Student: A tryptophan lies among the hydrophobic side chains of this site, with arginines nearby. The target is a globin-sensor domain-containing protein from Bacillaceae: MSNTLEQEKIGELVDRFYSKLIKDSYYSAMFAERGVDIELLKSRQRSFISRLVTDDSPADDEKNVKQVNERHPFQTTPERAGIWMRTMEETINEMEIEDSIKLNLVEKIRKLMNHLINK

The starting design is a 79-residue minibinder: PTPEERIEEIFEELLEDAPPDPDAVEDALERIKEIIANEGDPEEREELEYLYDDSLDIIFFYLVISGASAEVFRVVQRQ

The two are predicted to dock like this:
Amino acid sequence: MSNTLEQEKIGELVDRFYSKLIKDSYYSAMFAERGVDIELLKSRQRSFISRLVTDDSPADDEKNVKQVNERHPFQTTPERAGIWMRTMEETINEMEIEDSIKLNLVEKIRKLMNHLINK
Amino acid sequence: PTPEERIEEIFEELLEDAPPDPDAVEDALERIKEIIANEGDPEEREELEYLYDDSLDIIFFYLVISGASAEVFRVVQRQ
């Protein structure tokens, strides 16, 4: 049932996402002040999304990450994570792709976000 | 433990700190690269490199949402 998403669509998703995200003052300032290489970040995020839409990833599944969900990972605010997640959901929903792909991708990203930051 | 398990443990240790010390990040990444370099089987080494890249993608995501320091970003971006 895994849905393959063309690399062109993945690139469009990432470009649209960061175009929206940099309008938020926190992320815009953080990228500049912390010396984040946005092109490198976008490149890694394209690879990340490509893996998420391909359920048949050969090495790992996302279940290995979830085992840390009871710990207290990085200190972050729900506001920052919420801005990121809402922006991503808006971007995915705007894409001209199948609804099943949208739902699967959003679900996987939300699950990962919850595992990394807090429950 | 398998090389895969050792690599995963090192990444999990990084995620326990908030935010991790830049020297600790660099040390952990060097340890992982040594594990991969010591794997003699080319097919297994390729799978470990895939695990490493996948884990880095997750860590980049985590560093962005947590607002990690410039030095931490510099260390990870060199990979």

How do they meet?

Tutor: Every structure and outcome here is a prediction, not a measurement. The binder's third helix sets Phe61 and Ile65 against that tryptophan, target Trp84, while its fourth helix lies along the target loop from Arg34 to Asp37. Each replacement goes into the best binder so far, the template.

Student: Would Pro19Val, Asp54Lys and Ile65Phe together disrupt binding?

Tutor: Yes, predicted binding is badly disrupted, and no reliable pose emerges. Binder Pro19, in a loop, has no steady contact, but Asp54 pairs with target Arg51, and Ile65 fits against target Trp84 and Met113. Charge repulsion or crowding could be responsible.

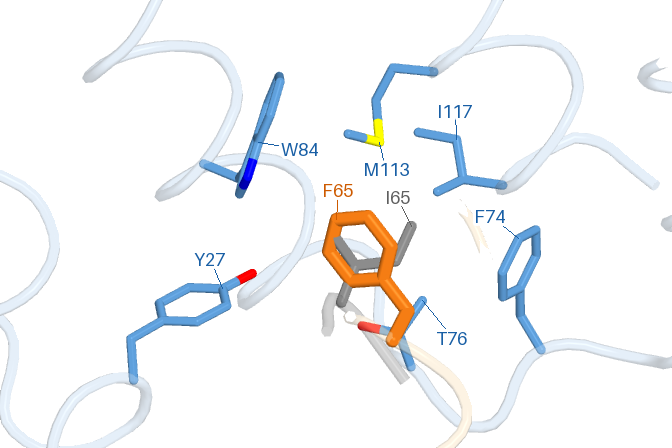
Ile65Phe, old side chain in gray and new in orange, with target Thr76, Trp84 and Met113 in blue. In every panel, a dashed line is a polar contact in that particular model; the text goes by what most predictions agree on, which may be fewer bonds.

Student: Does Tyr62Lys weaken the interaction?

Tutor: Yes, the modelled interaction weakens, leaving the pose uncertain. This third-helix ring rests on target Phe74 and Leu116, a hydrophobic pair that lysine may cover poorly.

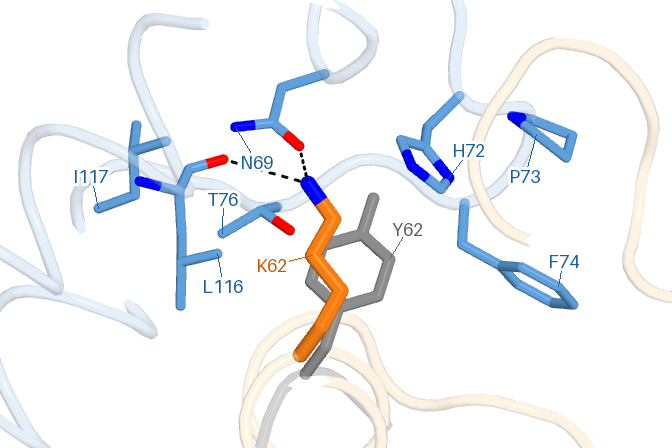
Tyr62Lys near target Phe74 and Leu116.

Student: Will Asp54Phe let the binder engage more strongly?

Tutor: No, less strongly, by prediction. The ring touches target Phe48, Arg51 and Asn64, which apparently cannot repay the lost salt bridge to Arg51.

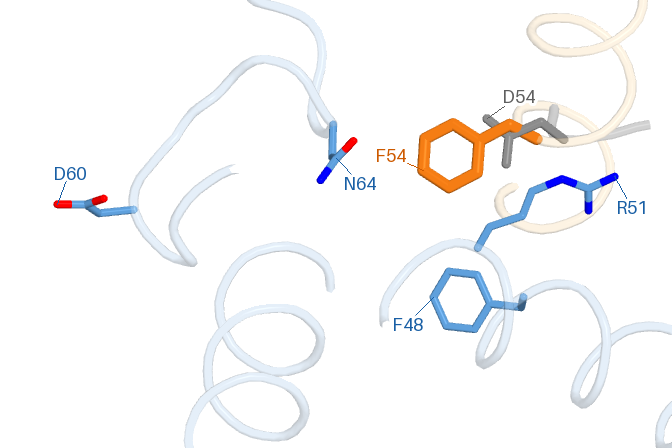
Asp54Phe with target Phe48, Arg51 and Asn64.

Student: Is the Glu16Ile design a stronger binder?

Tutor: No, it's predicted to be weaker. This first-helix position moves from target Arg71 to His72, while binder Glu12 gains a salt bridge to Arg71. Those contacts don't explain the decline.

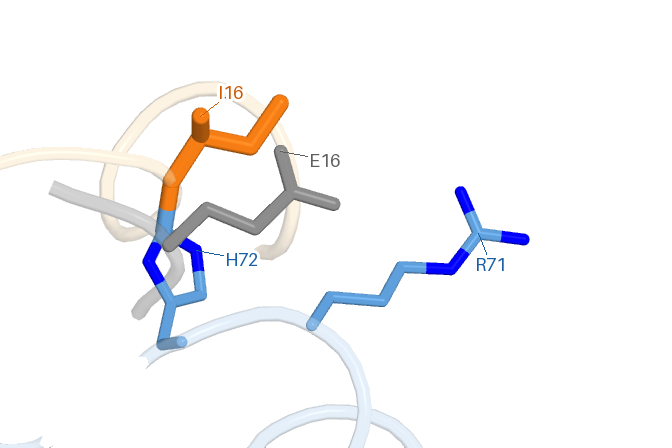
Glu16Ile beside target Arg71 and His72.

Student: Would Pro20Phe, Leu63Thr and Ile65Tyr disrupt binding?

Tutor: Yes, computed binding suffers. Binder position 20 stays out of contact, Thr63 gains a backbone hydrogen bond to target Arg34, and Tyr65 hydrogen-bonds to target Tyr18 and Trp84. But the pose shifts, taking binder Phe61 off target Trp84, Leu112 and Met113. Tyrosine may be too large, though no replacement is isolated.

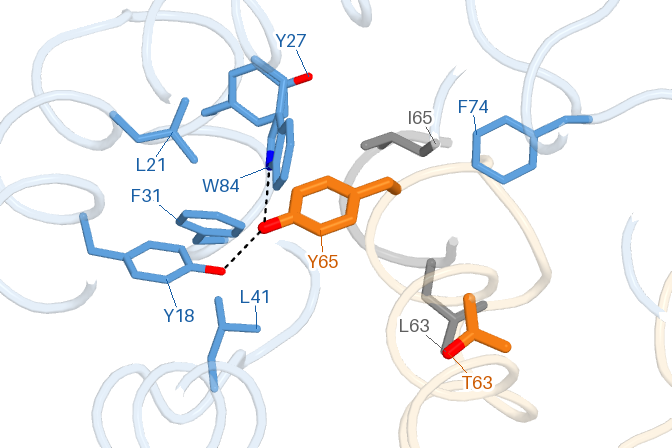
Ile65Tyr and Leu63Thr with target Tyr18, Tyr27 and Trp84.

Student: Does Ser69Trp weaken the interaction?

Tutor: Yes, the predicted interaction weakens sharply, with no dependable pose. This loop serine only grazes target Arg34, and the turn may lack room for an indole.

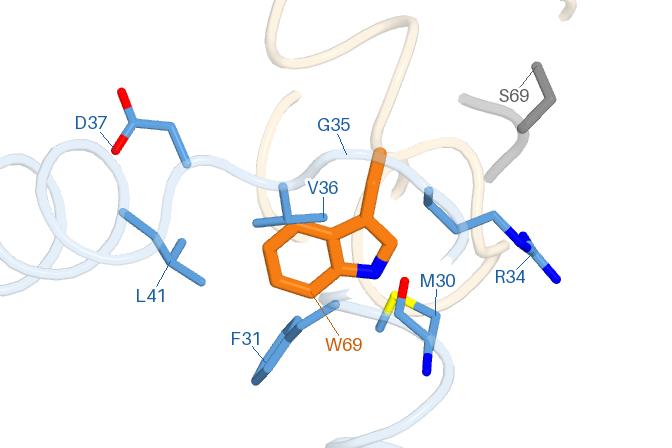
Ser69Trp laid onto the template's pose, near target Arg34 and Val36.

Student: Will Val64Ile let the binder engage more strongly?

Tutor: No, less strongly in the prediction, and its placement is unclear. The valine nestles among target Tyr27, Phe31 and Leu41, where even one extra carbon may crowd the fit.

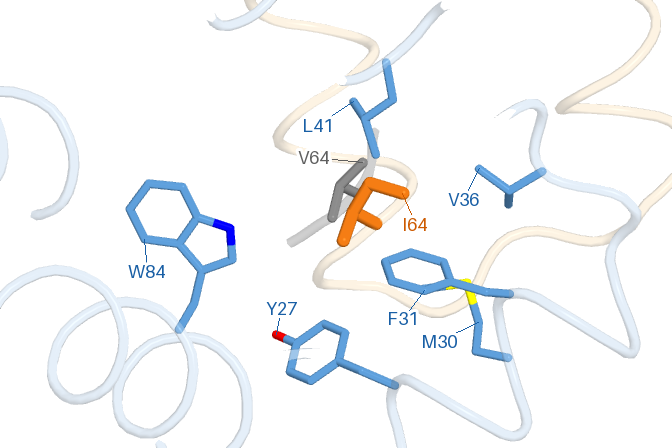
Val64Ile among target Tyr27, Phe31 and Leu41.

Student: Is the design with Leu14Ala, Leu56Met and Leu63Tyr a stronger binder?

Tutor: No, it's expected to be weaker. Binder position 14 has no steady contact either way, and Tyr63 newly reaches target His72 and Phe74. However, the pose shifts, and Met56 only brushes target Arg44, where leucine packs. Lost packing may outweigh the gains.

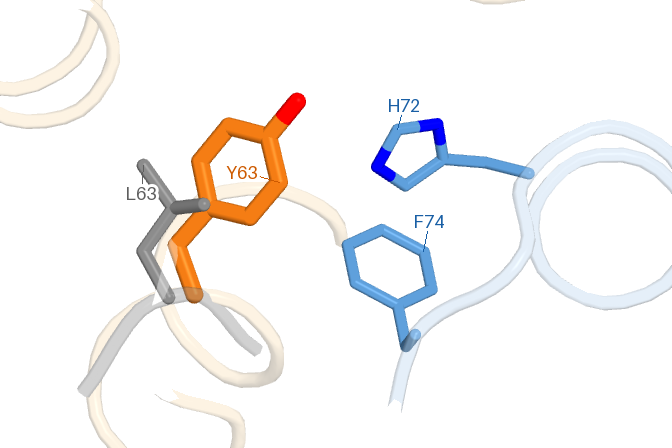
Leu63Tyr with target His72 and Phe74.

Student: Would Asp57Leu, Phe73Leu and Gln77Arg disrupt binding?

Tutor: Yes, predicted binding is severely disrupted, without a credible pose. Binder Asp57 forms salt bridges with target Arg44 and Arg51, which leucine cannot do. Binder Phe73 and Gln77 both hold the target loop around Val36, so any of the three could contribute.

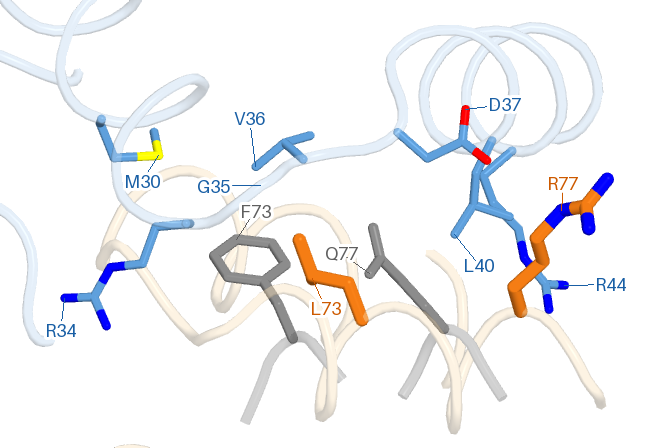
Gln77Arg and Phe73Leu near target Arg34, Val36 and Asp37.

Student: Do Ala18Ile, Leu56Trp and Gln77Ile weaken the interaction?

Tutor: Yes, the computed interaction is far weaker and the pose unresolved. Binder Ala18 touches target Phe74, and Leu56 target Arg44. Added bulk there may hurt, as may losing Gln77's hydrogen bonds to the backbone of target Gly35 and Asp37.

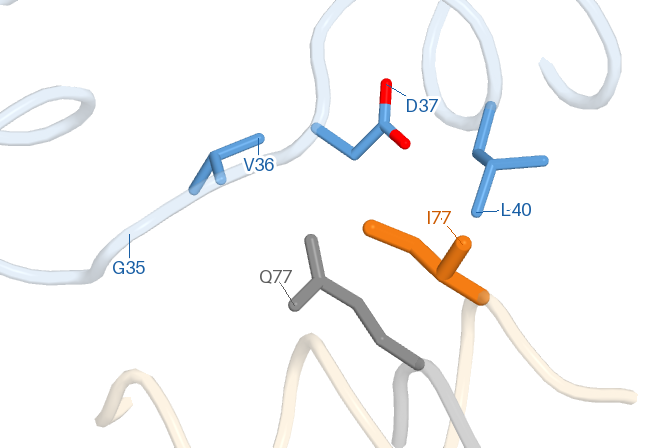
Gln77Ile beside target Gly35, Val36 and Asp37.

Student: Will Ala70Leu let the binder engage more strongly?

Tutor: No, far less strongly, by prediction, with no settled pose. This fourth-helix alanine lies against target Arg34, probably too closely to admit leucine.

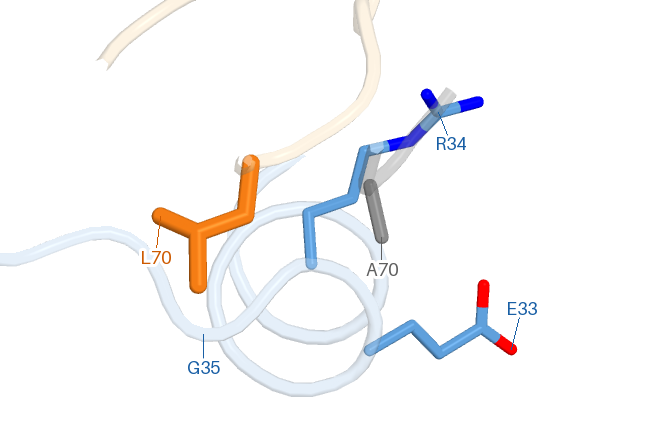
Ala70Leu beside target Arg34.

Student: Is the design with Asp17Glu, Tyr50Phe and Phe60Val a stronger binder?

Tutor: No, it's modelled as much weaker and cannot be placed reliably. Binder Asp17 has no steady contact, Tyr50 leans on target Arg51, and Phe60 spans target Leu40, Leu41 and Arg44. Shrinking Phe60 is a plausible but unproven cause.

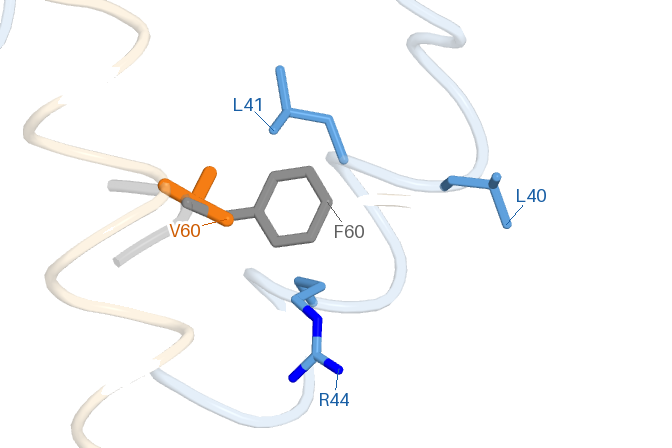
Phe60Val with target Leu40, Leu41 and Arg44.

Student: Would Phe73Trp disrupt binding?

Tutor: No, it enhances predicted binding, and this becomes the template. Phenylalanine touches target Met30, Arg34 and Val36, while tryptophan keeps the latter two. Its broader ring may cover the loop better, though the contacts alone don't explain the gain.

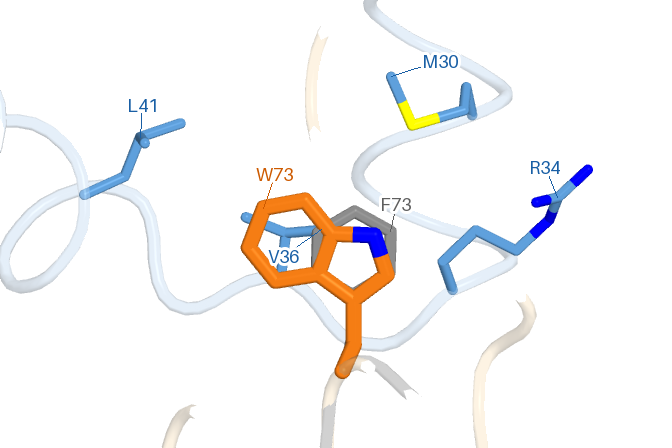
Phe73Trp with target Met30, Arg34 and Val36.

Student: Does Val76Leu weaken the interaction?

Tutor: Yes, the modelled interaction weakens. Neither side chain steadily touches the target from this fourth-helix position. Binder Ala18 loses target Phe74, so the effect may be indirect.

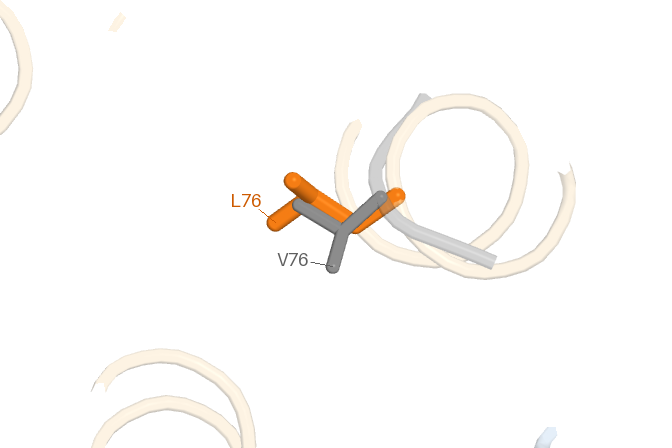
Val76Leu, with no target residue close enough to draw.

Student: Will Ala18Glu, Glu47Arg and Phe61Ile let the binder engage more strongly?

Tutor: Yes, more strongly in the prediction, and all three join Trp73 in the template. Loop position 18 leaves target Phe74 for Gln75 and Thr76, hydrogen-bonding to the threonine's backbone and side chain. Binder Arg47, like the glutamate, has no steady contact. Ile61 keeps target Phe48 and Trp84 but gives up Leu112, Met113 and Leu116, while the binder's first helix reaches target His115 and Leu116. The new hydrogen bonds may help, but the credit cannot be divided.

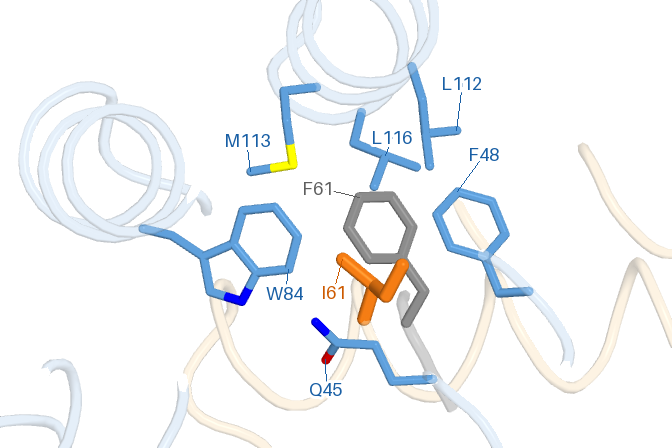
Phe61Ile with target Phe48, Trp84 and Leu116.

Student: Is Tyr62Lys on this template a stronger binder?

Tutor: No, it's predicted to bind about as well, so the template keeps tyrosine. Lysine retains the contact with target Leu116 and hydrogen-bonds to its backbone. Here the tyrosine no longer touches target Phe74, which may explain why the same replacement is costly only on the starting design.

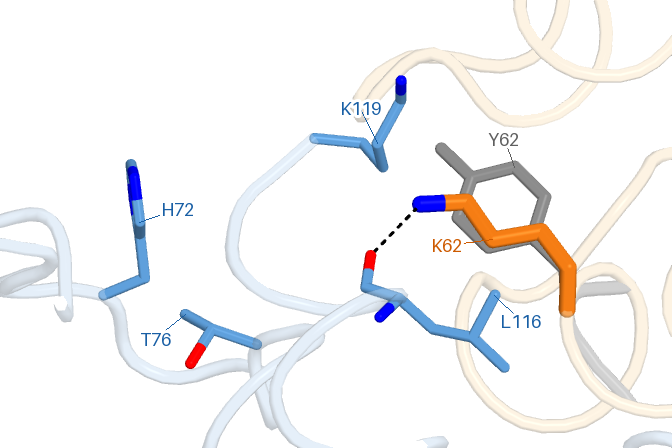
Tyr62Lys near target Leu116 and Lys119.

Student: Which design is best overall?

Tutor: The one carrying Ala18Glu, Glu47Arg, Phe61Ile and Phe73Trp, predicted to bind far better than the start, with a confidently modelled interface: PTPEERIEEIFEELLEDEPPDPDAVEDALERIKEIIANEGDPEERERLEYLYDDSLDIIFIYLVISGASAEVWRVVQRQ

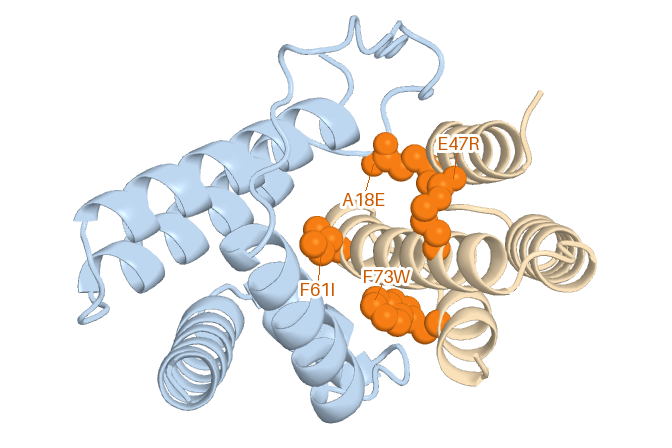
The final complex, with the target pale blue, the binder pale orange and the replaced side chains as orange spheres.

Student: What does this target want from a binder?

Tutor: The predictions favor a closely fitted hydrophobic face on the third helix: aromatic Phe60 over target Leu40 and Leu41, compact Val64 against target Tyr27 and Phe31, and branched Ile61 and Ile65 at target Trp84. Around it, they favor acidic Asp54 and Asp57 near target Arg51 and Arg44, and a hydrogen-bond acceptor at binder position 18 for target Thr76. Broad Trp73 and polar Gln77 suit the target loop around Val36. Several of these preferences rest on grouped replacements and remain tentative.

The predictions argue against extra bulk at binder positions 64, 69 and 70, and against trading the acids at 16 and 54 for hydrophobic side chains. They also disfavor new contacts that come with a shifted pose and lost hydrophobic packing.